# A nanobody against a response regulator receiver domain

The target is a response regulator receiver domain-containing protein from Ohtaekwangia, and the sequence shown may be one domain of it.

Target sequence: MTKKIMVVEDTPDLLQHVTDFLTMEGYDVEPCANGHEAYKRLVYSIPDLIITDLLMPKLDGFALIEKIAQDKMMRNIPIAIFSAKPPHENEARALSLNVKAFIKKPCSLDDLHEVIKSILDK

Starting nanobody, numbered sequentially rather than by an antibody scheme: QVQLVESGGGVVQTGDSLMLSCTVSGHTFSDYAVGWFRQTPRKQREFVAAIRWLDGSAIYGNSVKGRFTVSRDNAKNMVYLRMNSLKPEDTAVYFCAVSRLGIMAVDLQDLYNYWGQGTQVTVSS

This is the structural model for those sequences.
């Protein structure tokens, strides 16, 4: 079965590069430019994994994750954090419910893919 | 090459504190993460805590949050796990492990590329 990955990234070039790469690797990718768009799409479609940045201009990654955690249909979706900044104590606590990995930017697409496979291809 | 050596295990009483150490050597990584895992017989290894080497950020498993603290000493190539308010349920073999690239994975053991041999912690009631 084809795995669905939601990618939440507000840097358009990076979002496009990750989307193109993961699509070429055989995933069904839902690119989202911010957490607001991501949450609205989650109403219609539950991905197998969410990859999100913590620092976005609208609904940031923490607010998105908190909304997901409150929703019975969404709260078990695995989450990988892909961010330039380290987690703070409160961020780590808020994310520990469903977060599988914290990946620091910059990171090669092959290394990101290694994490994705660890989460999805058991 | 890359070597991880745990130390500091032992037998303690419920409510005691203990500090484990992990010496990390033989690598040239620009950044890495050190994870602590624990294992009892018949169970999969359980994630305990992790720390990213360069920035010192840390994450904790739910069962140990508030009781355990991970820290590092860059100059000594040492990572520490301070375990407070120990319970019999904390009895296990504790392993340190290294993930390259500073990836702090929770319960994703295959992302930790190098593992120590383990040190036994036993908490008596």
């Amino acid at each position: 079965m084809t795995k669905k990955i939601m990618v939440v990234e507000d840097t358009p070039d990076l979002l496009q590069h990750v989307t193109d790469f993961l699509t070429m690797e055989g995933y069904d990718v839902e690119p989202c430019a911010n957490g607001h768009e991501a949450y609205k799409r989650l109403v219609y479609s539950i991905p197998d994994l969410i990859i999100t940045d913590l620092l976005m201009p609208k609904l940031d990654g923490f607010a998105l994750i908190e909304k997901i955690a409150q929703d019975k249909m969404m709260r078990n979706i695995p989450i990988a954090i892909f961010s330039a900044k380290p987690p703070h104590e409160n961020e780590a606590r808020a994310l520990s419910l469903n977060v599988k990995a914290f990946i620091k930017k910059p990171c090669s697409l092959d290394d990101l893919h290694e994490v994705i496979k660890s989460i999805l291809d058991k | 090459q890359v070597q991880l050596v745990e130390s500091g295990g032992g037998v303690v009483q419920t409510g005691d504190s203990l500090m484990l150490s992990c010496t990390v050597s033989g690598h040239t990584f620009s950044d890495y993460a050190v994870g602590w895992f624990r294992q009892t017989p018949r169970k999969q290894r359980e994630f305990v805590a992790a720390i990213r080497w360069l920035d010192g950020s840390a994450i904790y498993g739910n069962s140990v949050k508030g009781r355990f603290t991970v820290s590092r000493d860059n100059a000594k190539n040492m990572v520490y796990l301070r375990m407070n308010s120990l319970k019999p349920e904390d009895t296990a073999v504790y392993f340190c492990a290294v993930s390259r690239l500073g990836i702090m994975a929770v319960d994703l053991q295959d992302l930790y590329n190098y593992w120590g041999q383990g040190t036994q912690v036993t908490v008596s009631s």

Structures and outcomes alike are computed, not measured: each reported effect rests on how a structure prediction model judged the interface.

## 1. L101A

This variant replaced L101, in the binder's CDR3, with alanine. Against the template, which here was the starting design, the replacement was expected to help, and computed binding went up. L101 had packed on the target's D111, a helix residue, whereas A101 only grazed it. A plausible reason is that a bulky, greasy side chain gains little from a charged aspartate, so a small one suits the spot better. L101A was carried forward into the template.

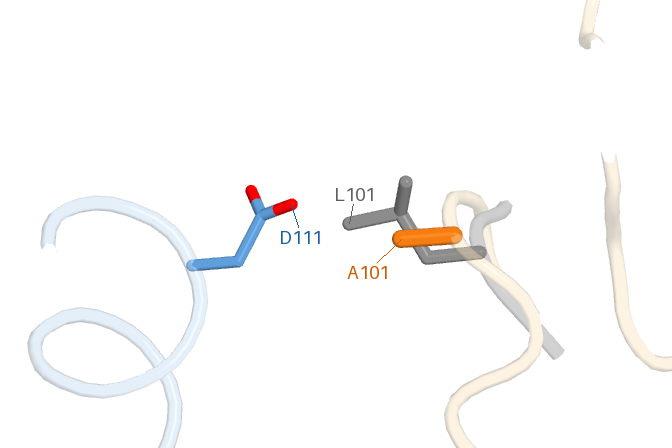
Close-up of L101A, with the old side chain in gray, the new one in orange and the target's D111 in blue. Here and below, any dashes link polar atoms that lie close in one sampled model; the discussion ignores those that don't recur across predictions.

## 2. I59M

Here the binder's I59, in CDR2, became methionine. The replacement was expected to hurt: computed binding went down, and the template kept its isoleucine. I59 had packed on the target's L95 and F102, while M59 kept only the contact with F102. Elsewhere, a salt bridge between the binder's D107 and the target's K100 disappeared. The lost packing on L95, a hydrophobic partner, may account for part of the drop. Both side chains are hydrophobic, so polarity is unlikely to be the issue.

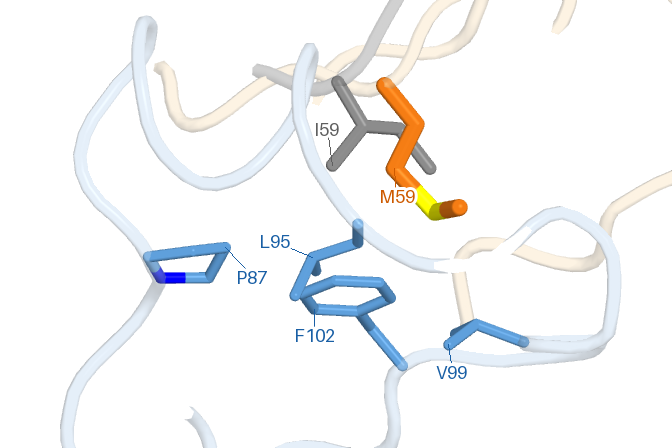
Close-up of I59M, with the target's P87, L95, V99 and F102.

## 3. R100L

In this variant leucine took the place of R100, in the binder's CDR3. Computed binding went down, so the arginine stayed in the template. R100 had formed salt bridges with two acidic helix residues of the target, D111 and E114. L100 made no lasting contact with the target at all. The likely reason is charge: leucine is neutral and cannot pair with either acid.

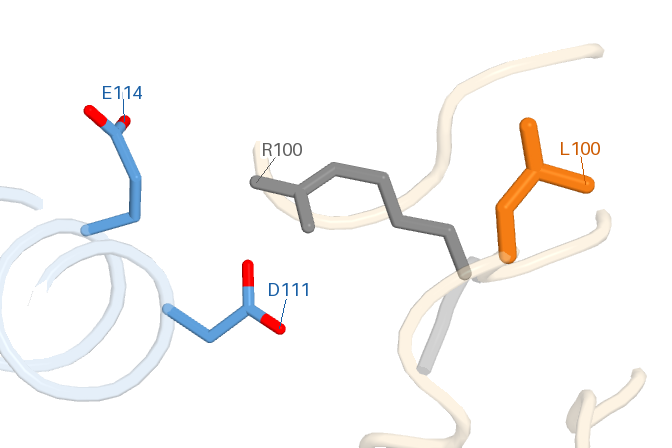
Close-up of R100L, with the target's D111 and E114.

## 4. I59M and S99N

This variant combined I59M in CDR2 with S99N in CDR3. Together the two replacements were expected to help, and computed binding went up, so both entered the template. This time M59 kept the packing on the target's L95 and F102 that I59 had made. The binder's I103 also gained packing on the target's I103.

There were costs. R100 lost its salt bridge with D111, D107 lost its own with K100, and the binder's R52 came close to the like-charged K104 of the target. I59M alone had been expected to hurt on this same template, so S99N appears to have made the difference alongside M59. How it did so is unclear, because neither S99 nor N99 held a steady contact with the target.

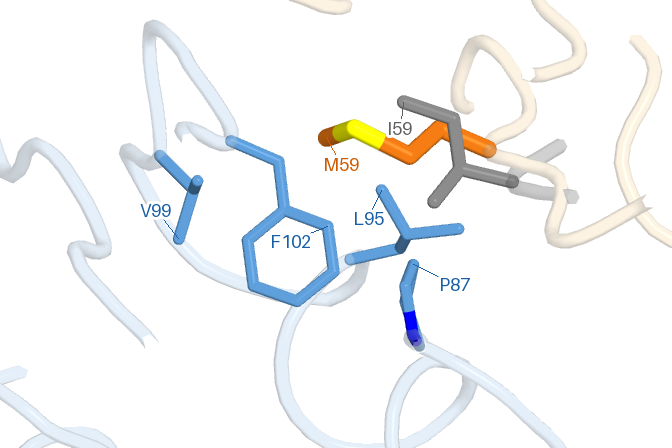
Close-up of I59M in the variant that also carried S99N, with the target's P87, L95, V99 and F102.

## 5. S57Q and I103T

Two binder positions changed here: S57 in CDR2 became glutamine, and I103 in CDR3 became threonine. The pair was expected to hurt badly, with a large fall in computed binding, and neither was kept. Q57 still packed on the target's P86, as S57 had. The clearer change was at position 103, where isoleucine had packed on the target's I103 and V115. T103 merely skimmed those two residues, along with A101 and F102.

The binder's D31 gained a salt bridge with K104, but D55 lost both its own salt bridge there and its packing on P86. Threonine is smaller and more polar than isoleucine, which probably weakened the hydrophobic contact, although the two replacements were not tested apart.

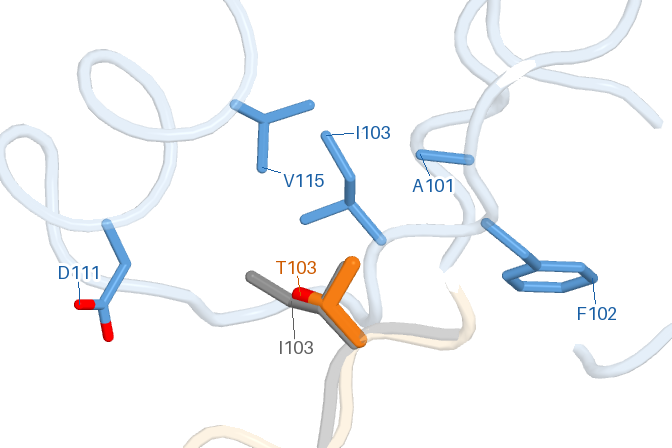
Close-up of I103T, with the target's A101, F102, I103, D111 and V115.

## 6. A58P and V106Q

This variant placed proline at A58, in CDR2, and glutamine at V106, in CDR3. The pair was expected to help: computed binding went up, and both replacements joined the template. A58 had only brushed the target's P87, whereas P58 packed on E89 and A92, in a helix.

V106 had paired backbone to backbone with the target's K100 and packed on it. Q106 kept both contacts, and its side chain added hydrogen bonds to the backbone of L97 and V99. Nearby, M59 exchanged its packing on F102 for packing on K100 and A101, Y60 packed on E89, and D55 lost its salt bridge with K104. The polar side chain of glutamine can bond to exposed backbone where valine's cannot, which may be part of the gain. The share owed to each replacement is unknown.

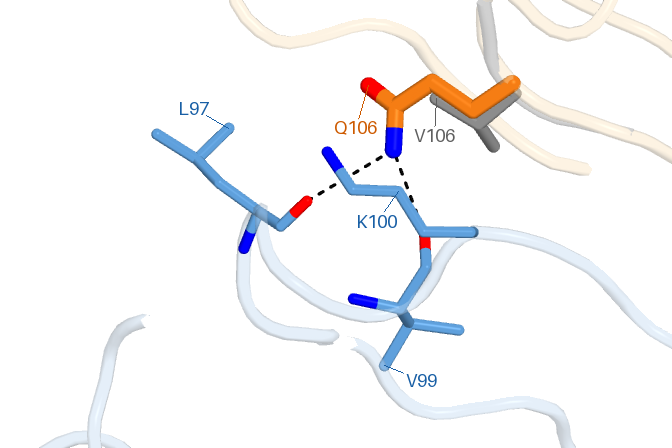
Close-up of V106Q, with the target's L97, V99 and K100.

## 7. P58L and A105P

Leucine replaced P58 in the binder's CDR2, and proline replaced A105 in its CDR3. Computed binding went down by a large margin, and the template was left unchanged. P58 had packed on the target's E89 and A92, while A105 had made only slight contact with K100 and A101. The model could not place either new side chain reliably. The contacts therefore do not explain the result, nor do they show which replacement did more harm.

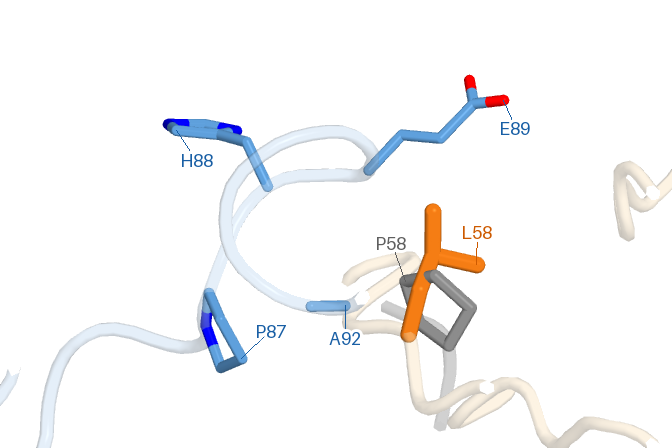
Close-up of P58L, with the target's P87, H88, E89 and A92.

## 8. L108Y and L111E

Both replacements fell in CDR3: tyrosine for L108 and glutamate for L111. Together they were expected to hurt severely, and the template kept both leucines. L108 had packed on the target's K100 and I119, but Y108 found no steady partner. L111 had packed on E114, V115 and S118, and E111 held on to only the last two. The hydrogen bond from the binder's D110 to S118 was lost as well. Like charge offers one likely reason, since E111 brought a negative group towards the target's acidic E114.

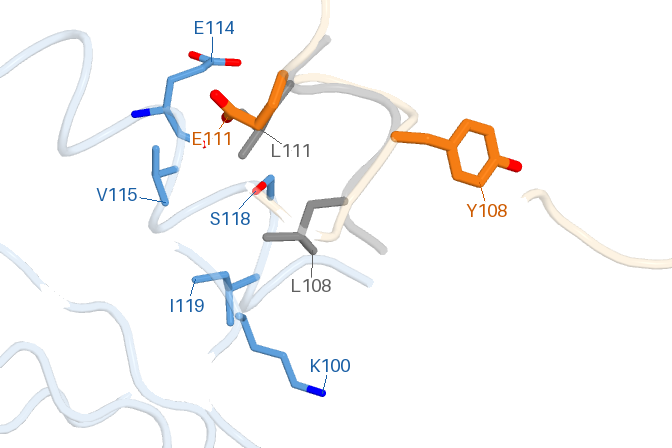
Close-up of L108Y and L111E, with the target's K100, E114, V115, S118 and I119.

## 9. R52D and L108W

This variant put aspartate at R52, in CDR2, and tryptophan at L108, in CDR3. A large drop in computed binding followed, and neither replacement was adopted. R52 had packed on the target's F102 and K104 despite sharing a positive charge with the lysine. D52 formed a salt bridge with K104 instead, as did the binder's D31 and D55.

The losses lay in CDR3. W108 gave up the contacts with K100 and I119, Q106 lost its hydrogen bond to the backbone of L97, and D110 lost S118. Tryptophan may simply be too large for the place leucine had filled. Better charge pairing at K104 did not offset the combined damage.

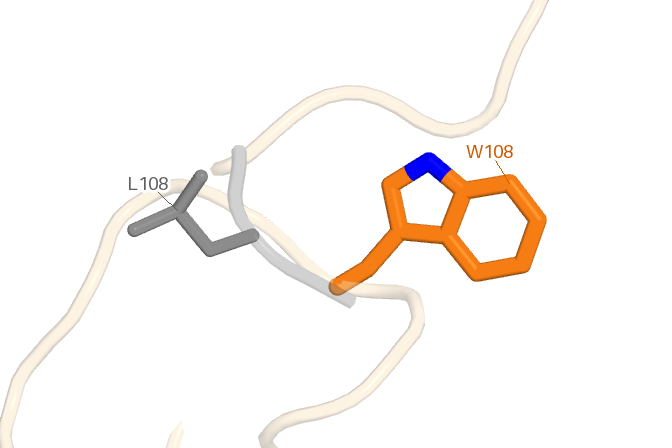
Close-up of L108W, with the old binder laid onto the new pose; no target residue is close enough to be drawn.

## 10. R100M and A105G

Here R100 became methionine and A105 became glycine, both in the binder's CDR3. The pair was expected to hurt greatly, and the template retained arginine and alanine. By this stage R100 no longer held a steady contact with the target, and A105 only lightly touched K100 and A101. Neither new residue was positioned with confidence. So large a fall is not explained by the contacts, and the two replacements cannot be separated.

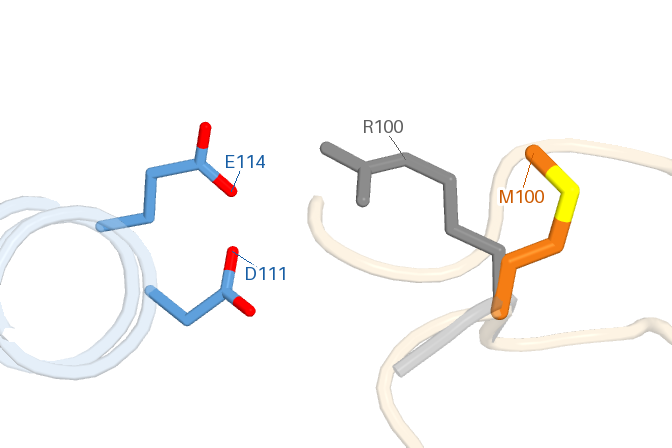
Close-up of R100M, with the variant laid onto the earlier design's pose and the target's D111 and E114 drawn.

## 11. M59Y

Tyrosine replaced M59 in the binder's CDR2, as the only change. Computed binding went down, and methionine remained in the template. M59 had packed on the target's V99, K100 and A101. Y59 packed on L95 and V99, and its side chain formed hydrogen bonds to the backbone of V99 and A101. The binder's L108 also gained packing on K122. Despite these new contacts, the outcome was worse, perhaps because a bulky, rigid ring settles here less well than a flexible methionine.

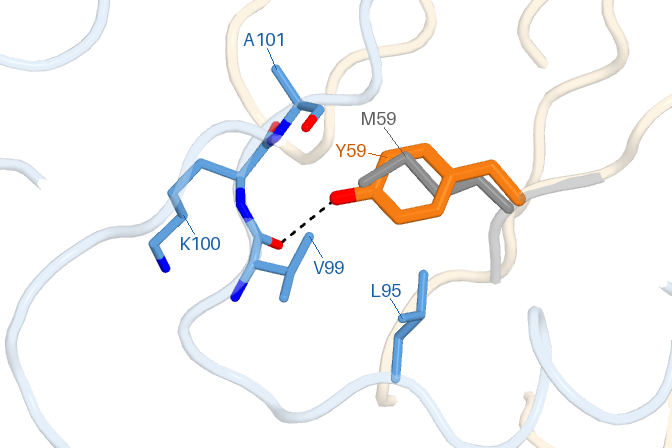
Close-up of M59Y, with the target's L95, V99, K100 and A101.

## 12. P58H and A101R

This variant carried histidine at P58, in CDR2, and arginine at A101, in CDR3. The two were expected to hurt strongly, and the template kept proline and alanine. Locally, both looked productive. H58 still packed on the target's E89 and A92 and added a hydrogen bond to E89, while R101 formed a salt bridge with D111, which A101 had scarcely touched. D55 also gained a salt bridge with K104.

Elsewhere, M59 lost its packing on K100 and A101, and Y60 lost its hydrogen bond to E89. The new polar contacts may not have repaid that lost packing, but the contributions of the two replacements remain entangled.

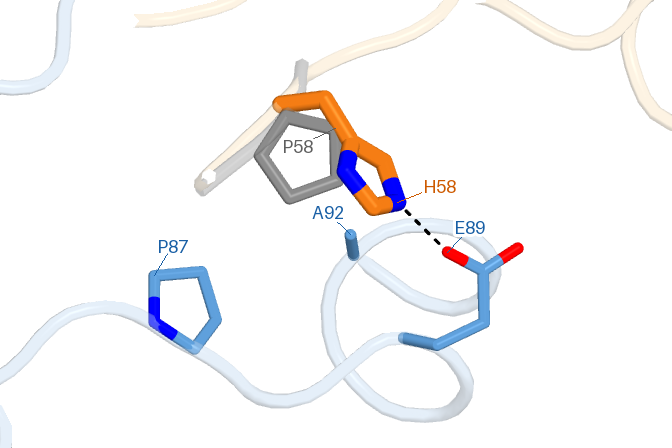
Close-up of P58H, with the target's P87, E89 and A92.

## 13. S57V

Valine took the place of S57, in the binder's CDR2. The replacement was expected to hurt, with computed binding going down, and serine was retained. S57 had packed on the target's P86 alone, while V57 reached P86, P87 and F102. In exchange, D55 lost its packing on P86. More hydrophobic contact would ordinarily seem favorable, so the contacts do not readily account for this result.

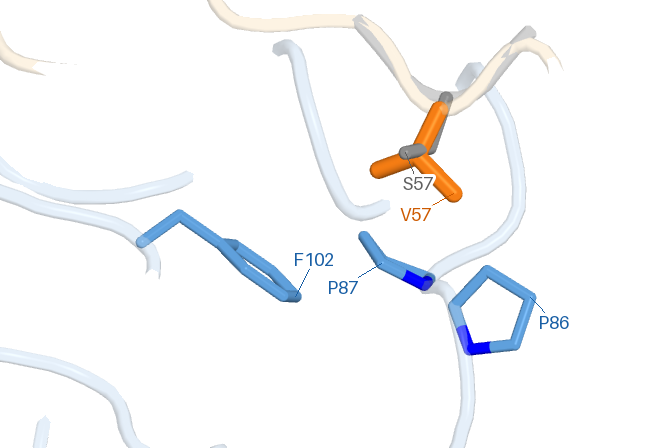
Close-up of S57V, with the target's P86, P87 and F102.

## 14. M104F

In this variant phenylalanine replaced M104, in the binder's CDR3. Computed binding went down sharply, and methionine stayed in the template. F104 preserved what M104 had done directly, pairing backbone to backbone with the target's F102 and packing on it. The changes appeared around it: M59 lost its packing on V99 and K100, while D55 gained a salt bridge with K104, the binder's I103 packed on D111, and A105 packed on A101. The larger, stiffer aromatic ring may have disturbed its surroundings.

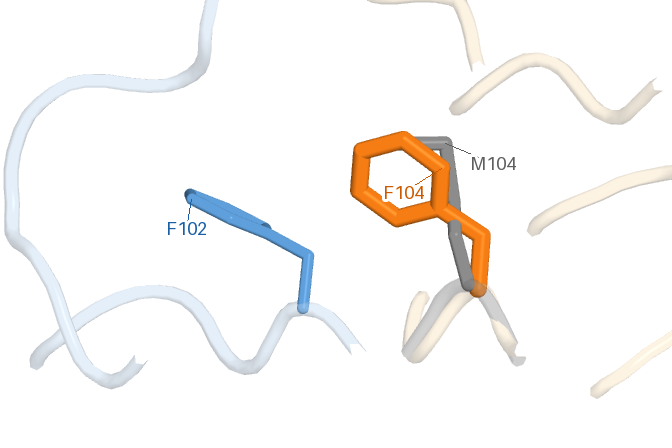
Close-up of M104F, with the target's F102.

## 15. R52K and L111F

Lysine replaced R52 in CDR2, and phenylalanine replaced L111 in CDR3. The pair was expected to hurt by a wide margin, so the template kept arginine and leucine. R52 had packed on the target's F102 and K104, and L111 on E114, V115 and S118. Neither replacement side chain could be placed dependably, which leaves the cause open. Lysine does keep the positive charge, so it offered no obvious relief beside K104.

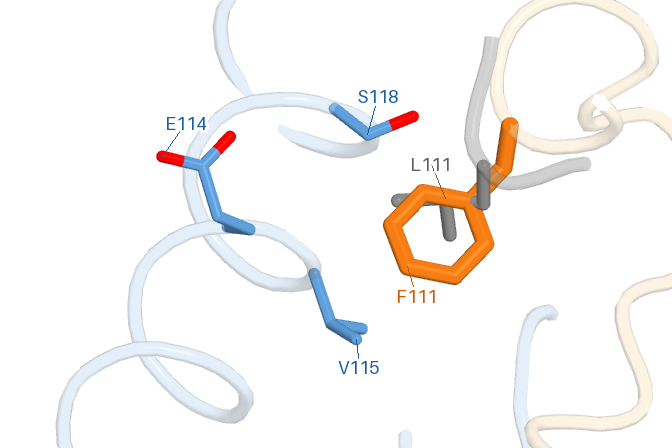
Close-up of L111F, with the target's E114, V115 and S118.

## 16. R52N and L108N

Asparagine was introduced twice, at R52 in CDR2 and at L108 in CDR3. Computed binding went down, and neither replacement was carried forward. N52 had little more than a glancing contact with the target's K104. N108 packed on S118 and formed a side-chain hydrogen bond to its backbone, but gave up L108's packing on K100 and I119.

Three salt bridges appeared, from D31 and D55 to K104 and from D107 to K100, while D110 lost its hydrogen bond to S118. A small polar side chain probably cannot replace leucine's hydrophobic contact with I119, though the change at R52 may also have contributed.

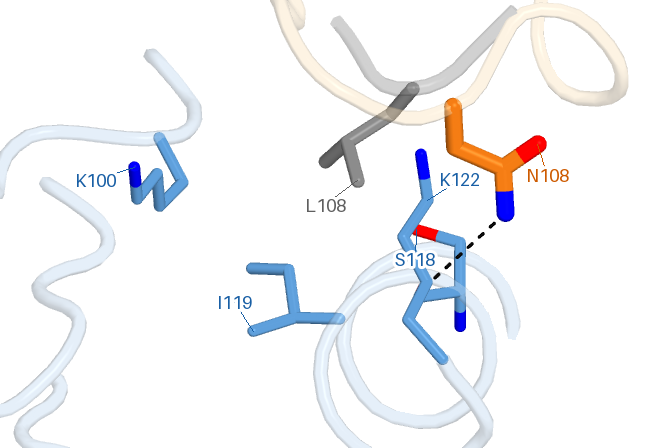
Close-up of L108N, with the target's K100, S118, I119 and K122.

## 17. L111P

Proline replaced L111, in the binder's CDR3, with nothing else altered. The replacement was expected to hurt badly, and leucine was kept. L111 had packed on the target's E114, V115 and S118, whereas P111 had no dependable position in the model. The new contacts are therefore unknown, but the fall is consistent with leucine's packing being important here.

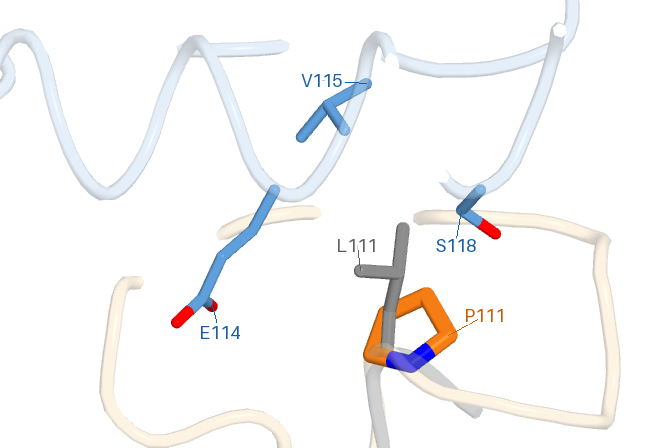
Close-up of L111P, with the variant laid onto the earlier design's pose and the target's E114, V115 and S118 drawn.

## The final design

The overall best was the variant from the sixth trial, which carried L101A, I59M, S99N, A58P and V106Q. Its computed binding was far above that of the starting design.

Final nanobody sequence: QVQLVESGGGVVQTGDSLMLSCTVSGHTFSDYAVGWFRQTPRKQREFVAAIRWLDGSPMYGNSVKGRFTVSRDNAKNMVYLRMNSLKPEDTAVYFCAVNRAGIMAQDLQDLYNYWGQGTQVTVSS

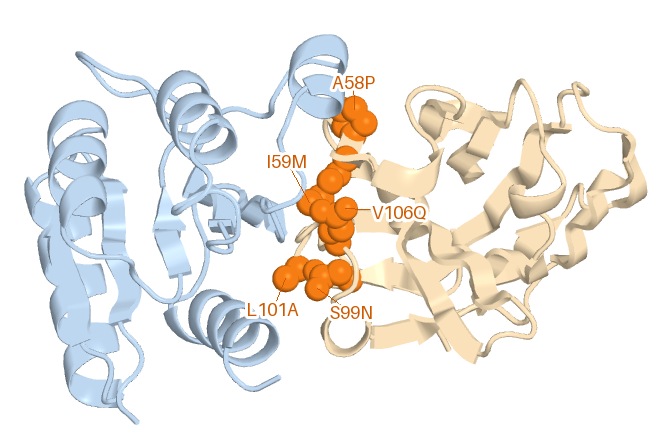
The whole final complex, with the target in pale blue, the binder in pale orange and the side chains that differ from the start as orange spheres.

## What this target wants from a binder

The predictions favor a CDR3 that sets hydrophobic side chains against the target's final helix. L111 belongs over E114, V115 and S118: proline alone was expected to hurt badly there, and glutamate and phenylalanine fared no better in pairs. L108 over K100 and I119 and I103 over the target's I103 and V115 also look worth keeping, though their replacements were tested only in company. At M104, beside F102, a phenylalanine is best avoided.

Polar groups earn a place where they meet exposed backbone or a matching charge. Q106 does the former at L97 and V99, although it arrived together with P58. R100 is favored over leucine near D111 and E114, even though its salt bridges did not persist in later models. At position 101, small alanine is preferred to leucine.

In CDR2, the predictions favor P58 against E89 and A92, S57 beside P86, and M59 when N99 accompanies it. R52 is a tentative choice, since every replacement tried there came with another. Above all, an added contact is no guarantee: several variants gained hydrogen bonds or salt bridges and were still expected to bind less well.